# Mutating a nanobody against a SUI1 domain protein

The target is a SUI1 domain-containing protein from Sapindales.

Target sequence: MVDLDVQIPSAFDPFSETKDSAPGAKGYVHLRVQQRNGKKCVTTVQGLREDFSYQKILKDLKKEFCCNGNVVQDKVMGKVLQLQGDQRMNVLNFLVKGKIVDKEQIKIHGF

Starting nanobody, numbered sequentially along the chain: EVQLVESGGGVVQPGGSLRLSCVASRITFDDYDGAWYRQTPGNQRDWLATIYRYLPPEYADSVKGRFTVSRDNAKNTVYLQMNSLRPEDTALYYCRDLDTGYWGQGTLVTVSS

Predicted starting complex, target first:
């Protein structure tokens, strides 16, 4: 008698109505703000999956927020998006509305 | 509200290739997360591949290495390149807009030996 008692259908669908997890939502994404000089600050976005297209995300963020930004590579934190100004809430809304990261996976940090 | 129109289906011999197109009725450069599915009579639609705005594409094991998704945002079009086609690839193929959940009408692919 064959021990395999259930035929596994090949009909896996990561986007079926019974699947709720976003495919790219693993670990936490951290939104931080750092003061640079005087009244200026920088928002950092850390923890996005390494296989995301960071340059395309940055392009869209800069367009949406009308701000400057950069992708930096950090030995400890990996790739980090940097945006001019305090963009923490704008980035949160962008990531959640676009279904890029689940809201529960986003941590917002203060100064 | 998005409408999707698939095209490129047809009859092809085993081992052959086809490229399916999915044109979205969107006004802008619409990056959207799109997916391809197929359906044979009496069965549920099977997921085949997903093309993401910001992630590498994903494929079902059954088509990995043979099918490739791509897009041309200037044409609001997502493509499914199907190579090394087999008789079991015969199905009605659908594209889906994952942002809205809307489906296209389907395009028939027949792989006959």
């Amino acid at each position: 008698m064959v021990d395999l008692d259930v035929q596994i259908p090949s009909a896996f669908d990561p986007f079926s109505e019974t699947k709720d997890s976003a495919p790219g939502a693993k670990g936490y994404v951290h939104l931080r703000v750092q003061q640079r000089n005087g009244k200026k600050c920088v928002t950092t976005v850390q923890g996005l999956r390494e296989d995301f297209s960071y340059q395309k995300i940055l392009k869209d963020l800069k367009k949406e927020f009308c701000c400057n930004g950069n992708v930096v590579q950090d030995k400890v934190m990996g790739k980090v998006l940097q945006l001019q100004g305090d963009q923490r809430m704008n980035v949160l809304n962008f990531l959640v509305k676009g279904k890029i990261v689940d809201k529960e996976q986003i941590k917002i940090h203060g100064f | 509200e998005v409408q999707l129109v698939e095209s490129g289906g047809g009859v092809v011999q085993p081992g052959g290739s086809l490229r399916l197109s999915c044109v979205a009725s969107r006004i802008t450069f619409d990056d959207y997360d799109g997916a391809w599915y197929r359906q044979t009579p009496g069965n549920q639609r099977d997921w085949l591949a997903t093309i993401y705005r910001y992630l590498p594409p994903e494929y079902a094991d059954s088509v990995k290495g043979r099918f490739t998704v791509s897009r041309d945002n200037a044409k609001n079009t997502v493509y499914l390149q199907m190579n090394s086609l087999r008789p079991e690839d015969t199905a009605l193929y659908y594209c889906r807009d994952l942002d809205t959940g809307y489906w296209g009408q389907g395009t028939l692919v027949t792989v006959s030996s």

Every structure and binding change here is a computational prediction, not an experimental observation.

## Variant 1: Y54I

The nanobody's Tyr54, in CDR2, packs against the target's Phe52, Lys56, Ile57, Asp60 and Ile100. It also hydrogen-bonds to Asp60 and, backbone to backbone, to Ser53. Once Y54I is in the sequence, predicted affinity is lower.

The model cannot place this variant reliably. Isoleucine is hydrophobic, but probably lacks the reach and polar tip this site uses.

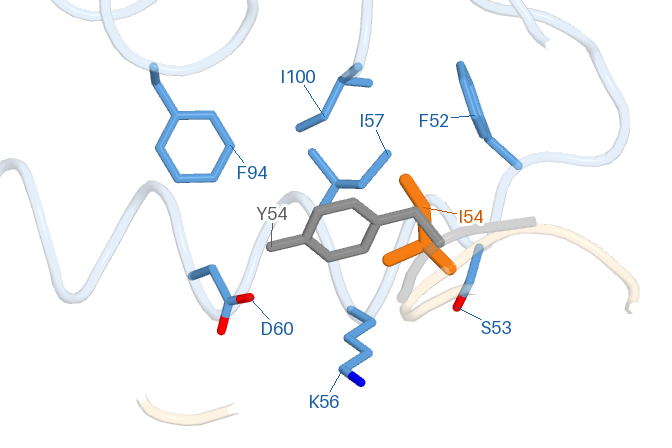
Y54I overlaid on the earlier pose, with the old side chain gray, the new one orange and target residues, including Phe52, Ile57 and Asp60, blue. In every panel, a dashed line is a polar contact in that particular model; the text goes by what most predictions agree on, which may be fewer bonds.

## Variant 2: D31P and L98D

Asp31 in CDR1 forms a salt bridge with the target's Lys56, while Leu98 in CDR3 grazes the target's Lys99. Together, D31P and L98D are predicted to hurt binding.

No dependable pose emerges. Proline cannot make the salt bridge, but either mutation could be responsible.

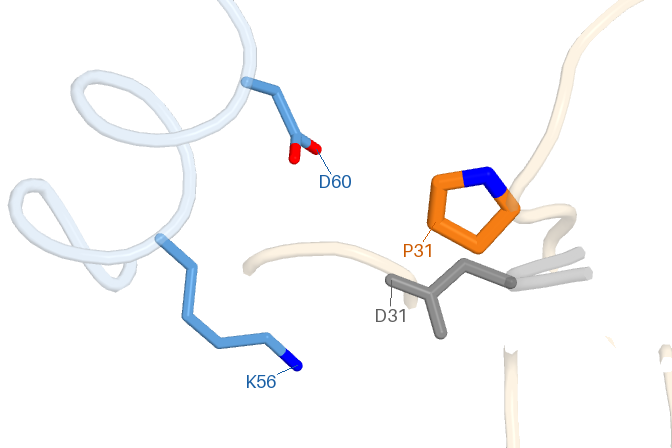
D31P beside the target's Lys56 and Asp60.

## Variant 3: Y52V

Tyr52 in CDR2 has no consistent contact with the target. The Y52V form is predicted to perform worse than the working design, still the starting sequence.

Its placement is uncertain, and the contacts don't explain why. The ring may help support the loop.

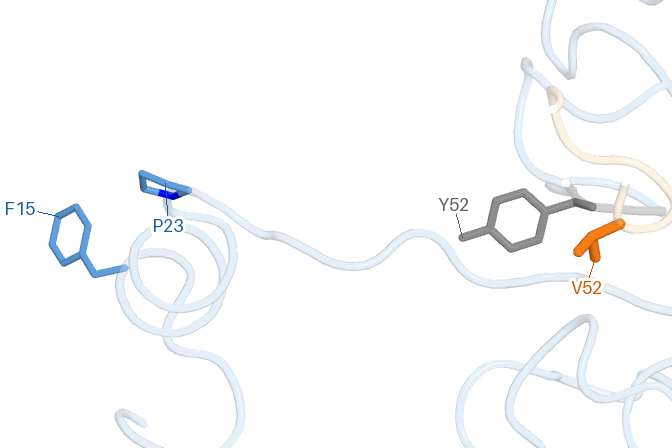
Y52V with the target's Phe15 and Pro23.

## Variant 4: Y54H and R96K

This pair changes Tyr54, with its bond to the target's Asp60, and CDR3's Arg96, which has no lasting target contact. With Y54H and R96K in place, computed affinity is lower.

The model finds no convincing complex. Losing the tyrosine is a plausible cause, though this variant cannot separate the two mutations.

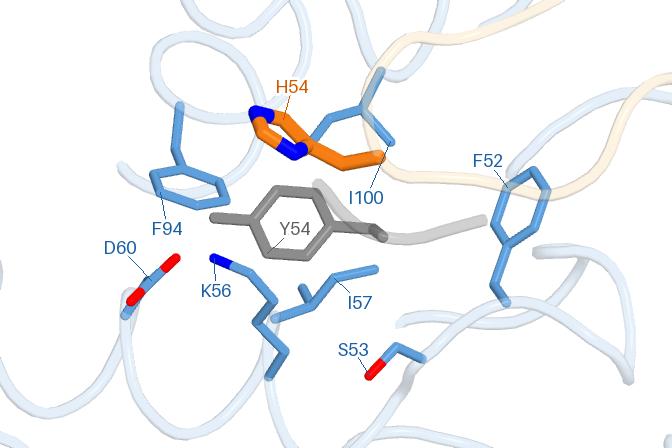
Y54H among target residues including Phe52, Ile57 and Asp60.

## Variant 5: L55G and D99G

Leu55 in CDR2 rests against the target's Arg49, Asp51 and Phe52, and Asp99 in CDR3 brushes the target's Lys99. The combined L55G and D99G change hurts modelled binding.

The pose is unreliable. Two glycines remove packing surface and may loosen both loops.

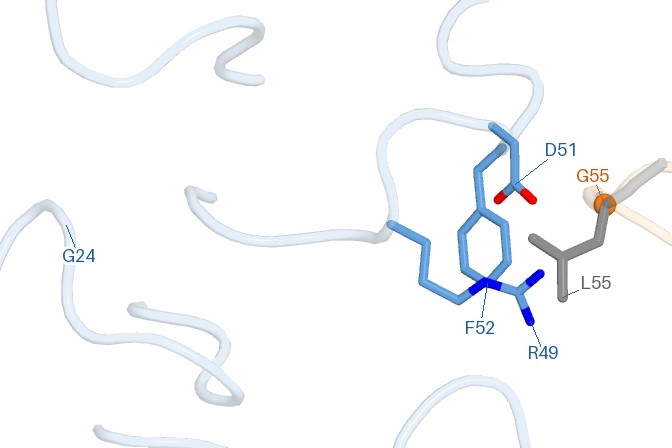
L55G near the target's Arg49, Asp51 and Phe52.

## Variant 6: D31E

The nanobody's Asp31 pairs with the target's Lys56 but also lies near the like-charged Asp60. The D31E form is predicted to outperform the working design, and replaces it.

Glu31 keeps both the salt bridge and the acidic neighbor, so the contacts don't explain the gain. Its extra methylene may allow a more comfortable approach to the lysine.

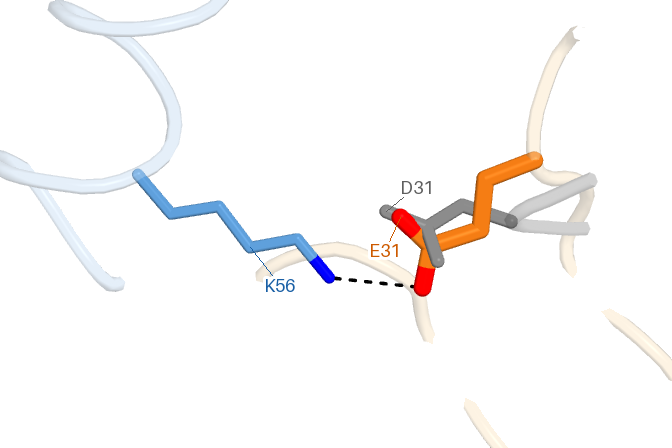
D31E beside the target's Lys56.

## Variant 7: Y52K and P56T

In the new working design, Tyr52 lies against the target's Phe15, and CDR2's Pro56 just reaches the target's Asp51. Once Y52K and P56T are introduced, predicted affinity is much lower.

No clear binding mode remains. Losing an aromatic contact, losing proline's rigidity, or both could unsettle CDR2.

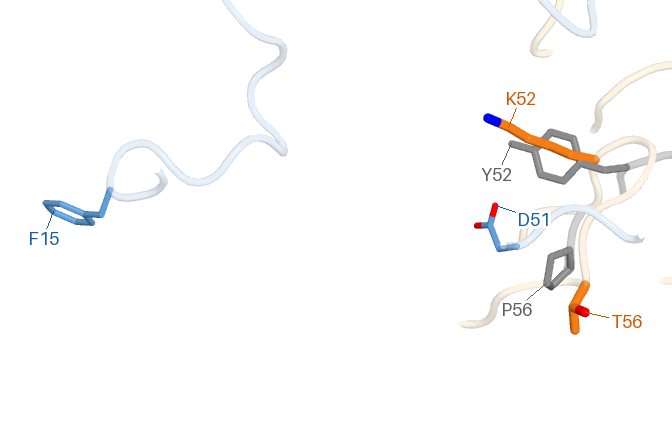
Y52K and P56T with the target's Phe15 and Asp51.

## Variant 8: L55W

The nanobody's Leu55 still sits against the target's Arg49, Asp51 and Phe52. The L55W change is predicted to hurt binding badly.

The model cannot settle on a pose. As this working design sits on the target, there may be too little room for an indole ring.

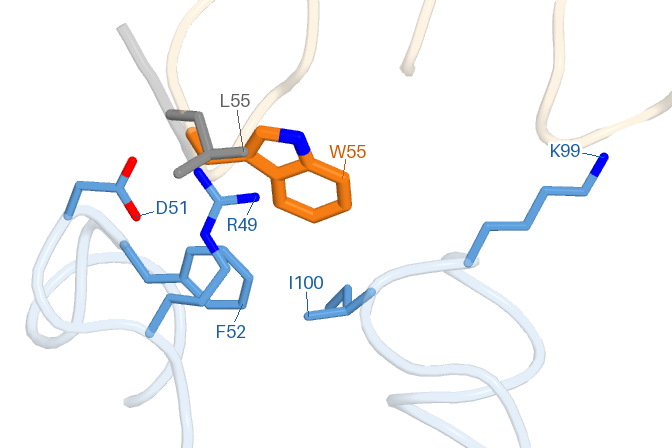
L55W among target residues including Arg49, Asp51 and Phe52.

## Variant 9: R96K and L98R

In CDR3, Arg96 now hydrogen-bonds to the backbone of the target's Phe15, and Leu98 packs against that same residue. The form with R96K and L98R performs better than the working design in the model, and both mutations are kept.

The nanobody shifts. Lys96 forms a salt bridge with the target's Asp20, and Arg98 hydrogen-bonds to the backbone of Lys19, Asp20 and Ser21. Positive, hydrogen-donating side chains seem to suit this stretch, though neither mutation can claim the gain alone.

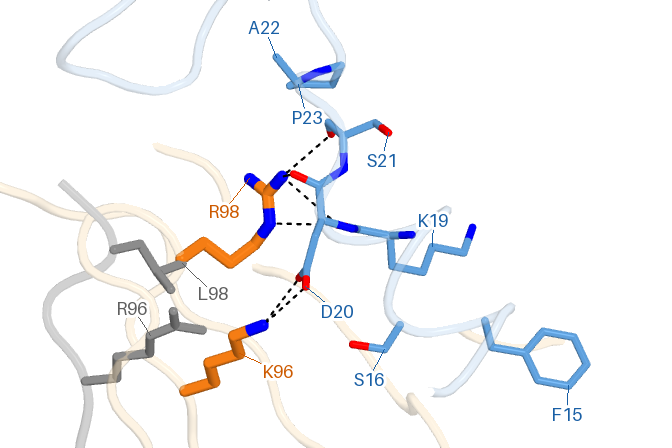
R96K and L98R with target residues including Phe15, Lys19, Asp20 and Ser21.

## Variant 10: Y54H

Tyr54 retains its packing and its hydrogen bond to the target's Asp60. With Y54H as the only mutation, expected affinity is far lower.

No trustworthy pose results. Histidine is aromatic and can hydrogen-bond, but is probably too short to fill the site and reach Asp60.

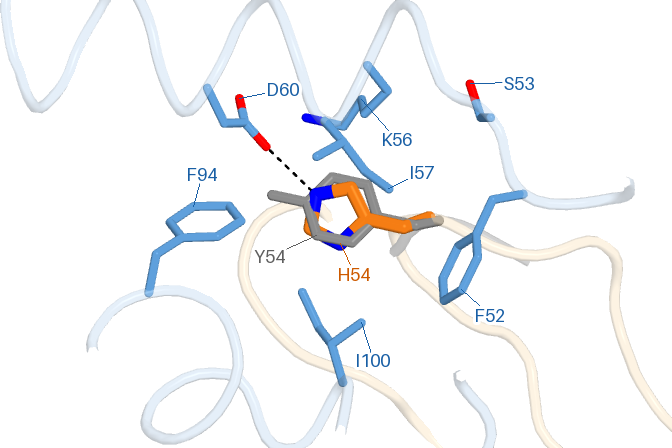
Y54H surrounded by target residues including Lys56, Asp60 and Ile100.

## Variant 11: E31Y

Glu31 supplies CDR1's salt bridge to the target's Lys56. The E31Y change hurts predicted binding.

Tyr31 finds no stable partner, the pose moves, and the nanobody's Arg53 stops packing against the target's Gly98. The charge pair probably helps hold the nanobody in position.

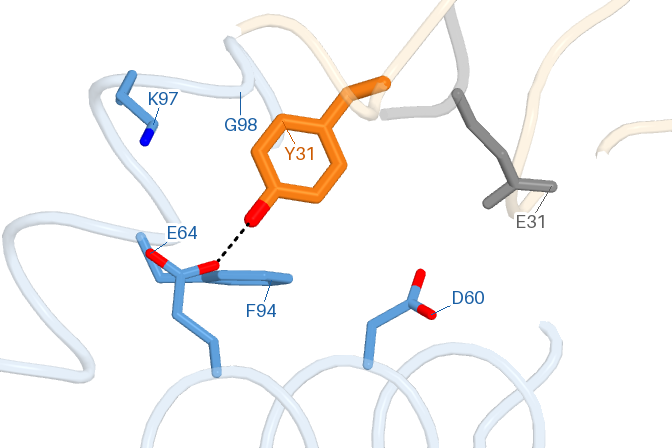
E31Y, with the old binder overlaid on the new pose, near target residues including Asp60, Glu64 and Lys97.

## Variant 12: R53E

Arg53 in CDR2 hydrogen-bonds through its backbone to the target's Lys56. Its side chain lies against the target's Gly98 and bonds to that residue's backbone. The R53E form is predicted to perform far worse than the working design.

Its position on the target is unresolved. Glutamate cannot donate that side-chain hydrogen bond, and the target's nearby Asp60 probably repels it.

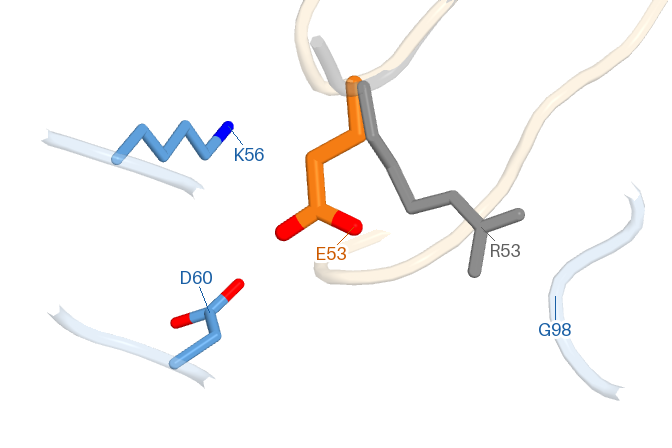
R53E overlaid on the earlier pose, with the target's Lys56, Asp60 and Gly98.

## Variant 13: Y54F

This mutation removes only the hydroxyl of Tyr54, the likely partner of the target's Asp60. Once Y54F is in the sequence, modelled affinity drops sharply.

Even with the ring intact, the model loses a clear pose. That points to the hydroxyl's hydrogen bond as central to this site.

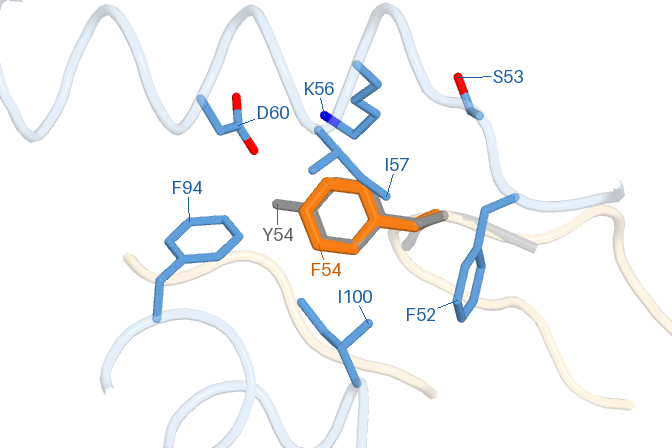
Y54F with target residues including Ile57, Asp60 and Phe94.

## Variant 14: Y54L

Tyr54 also has hydrophobic neighbors in the target's Phe52, Ile57 and Ile100. The Y54L change is predicted to hurt binding severely.

The variant cannot be docked with any certainty. Leucine suits such neighbors in principle, but offers neither a flat ring nor a partner for Asp60.

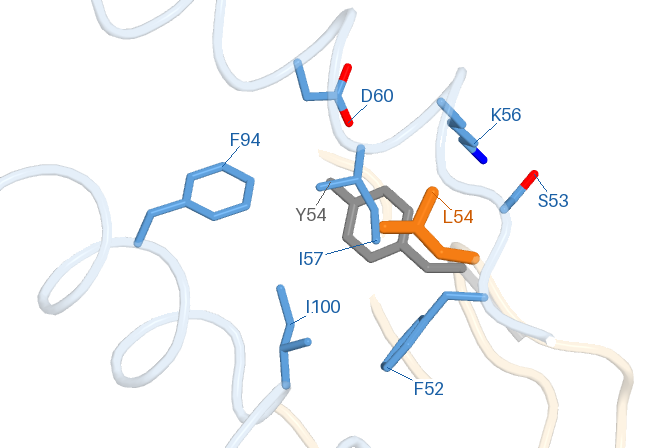
Y54L overlaid on the earlier pose, among target residues including Phe52, Ile57 and Ile100.

## Variant 15: L55W

In the current working design, Leu55 touches the target's Pro23 as well as Arg49, Asp51 and Phe52. The L55W form is predicted to perform better than the working design, and is carried forward.

The pose adjusts, and Trp55 packs against the target's Pro23, Phe52 and Ile100. The nanobody's Arg98 gains hydrogen bonds with the target's Lys99, while Arg53 loses its packing on Gly98 and Tyr54 its packing on Phe52.

Only R96K and L98R separate this variant from variant 8. The shift they brought probably lets the large ring reach a hydrophobic patch.

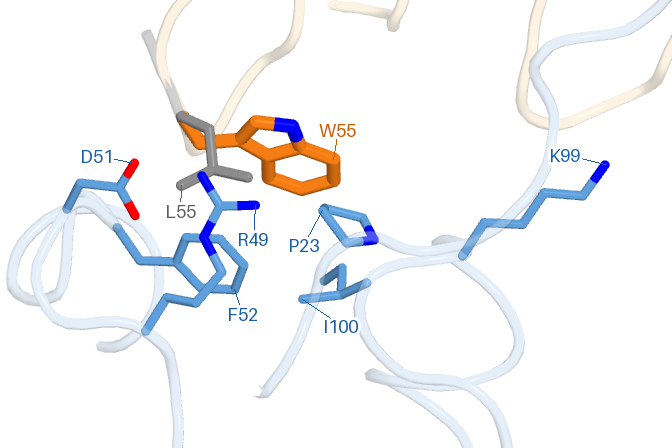
L55W with target residues including Pro23, Phe52 and Ile100.

## Variant 16: D99L

The nanobody's Asp99 makes only glancing contact with the target's Gly98 and Lys99. With D99L in the sequence, predicted affinity is higher, so the mutation joins the working design.

Leu99 packs against both residues. A nonpolar side chain probably fits the glycine and the lysine's hydrocarbon stem better than a carboxylate that made no salt bridge.

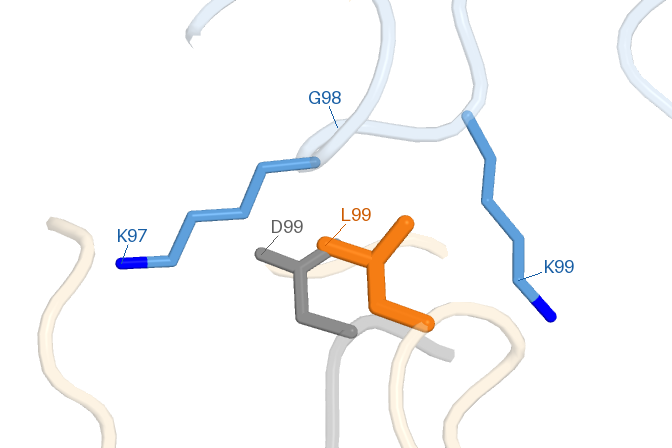
D99L beside the target's Lys97, Gly98 and Lys99.

## Variant 17: Y54N

Tyr54 now packs against the target's Lys56, Ile57, Asp60, Phe94 and Ile100, and keeps its bonds to Ser53 and Asp60. The Y54N change greatly hurts computed binding.

No credible pose appears. Asparagine can donate a hydrogen bond, but the site seems to need that donor at the end of a long aromatic side chain.

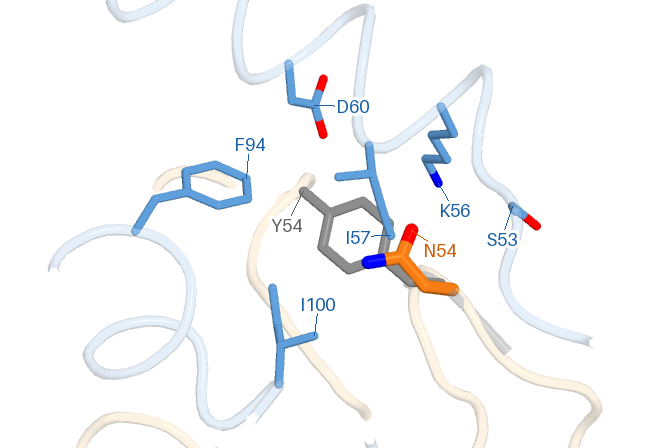
Y54N overlaid on the earlier pose, with target residues including Ser53, Asp60 and Phe94.

## Variant 18: F29D and R53K

Phe29 in CDR1 has no regular target contact, while Arg53 bonds to the target's Lys56 and Gly98. The form carrying F29D and R53K is predicted to beat the working design, and both mutations stay.

In a shifted pose, Lys53 keeps the backbone bond to Lys56 and trades Gly98 for a salt bridge with Asp60. The nanobody's Arg98 picks up a bond to the target's Gly98 backbone. Asp29 finds no steady partner. The salt bridge is a plausible source of the gain, but neither mutation is tested alone.

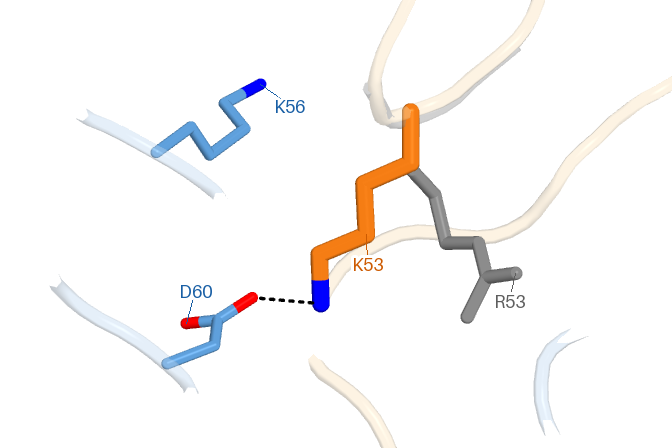
R53K, with the old binder overlaid on the new pose, beside the target's Lys56 and Asp60.

## Variant 19: R98T

The nanobody's Arg98 packs against the target's Asp20 and hydrogen-bonds to the backbone of Ser21, Gly98 and Lys99. Once R98T is in the sequence, predicted affinity is much lower.

Thr98 merely skims Lys99, and the pose changes. The nanobody's Trp47, Trp55 and Lys96 lose their contacts with the target's Lys19, Pro23 and Asp20, respectively. Arginine's long reach apparently ties two parts of the target together and steadies the surrounding interface.

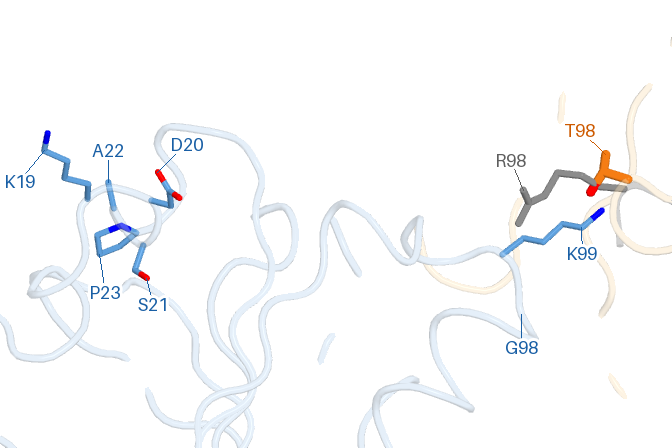
R98T with target residues including Asp20, Ser21, Gly98 and Lys99.

## The final design

Variant 18 is the best overall, carrying F29D, D31E, R53K, L55W, R96K, L98R and D99L. Its predicted binding is far better than the starting nanobody's, and the model is confident in its interface.

Final sequence: EVQLVESGGGVVQPGGSLRLSCVASRITDDEYDGAWYRQTPGNQRDWLATIYKYWPPEYADSVKGRFTVSRDNAKNTVYLQMNSLRPEDTALYYCKDRLTGYWGQGTLVTVSS

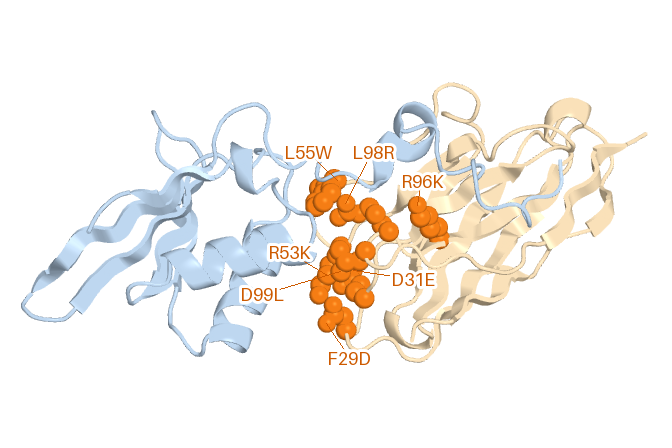
The final complex, with the target pale blue, the nanobody pale orange and the mutated side chains as orange spheres.

## What this target wants

The predictions favor two anchors on the nanobody. Tyr54 packs into a largely hydrophobic site and hydrogen-bonds to the target's Asp60, and no replacement tried matches it. Arg98 reaches the target backbone at both Ser21 and Gly98–Lys99.

Around these, they favor complementary charges: the nanobody's Glu31 against the target's Lys56, Lys53 against Asp60, and Lys96 against Asp20. The unchanged Glu58 and Trp47 both meet the target's Lys19. Nonpolar packing comes from the nanobody's Leu99 and Trp55, though tryptophan is favored only with Lys96 and Arg98 in place.

The predictions argue against replacing the nanobody's Tyr54, shortening Arg98, putting an acid at 53 or removing the charge at 31. They also caution against changing Tyr52, even when it shows no steady contact with the target.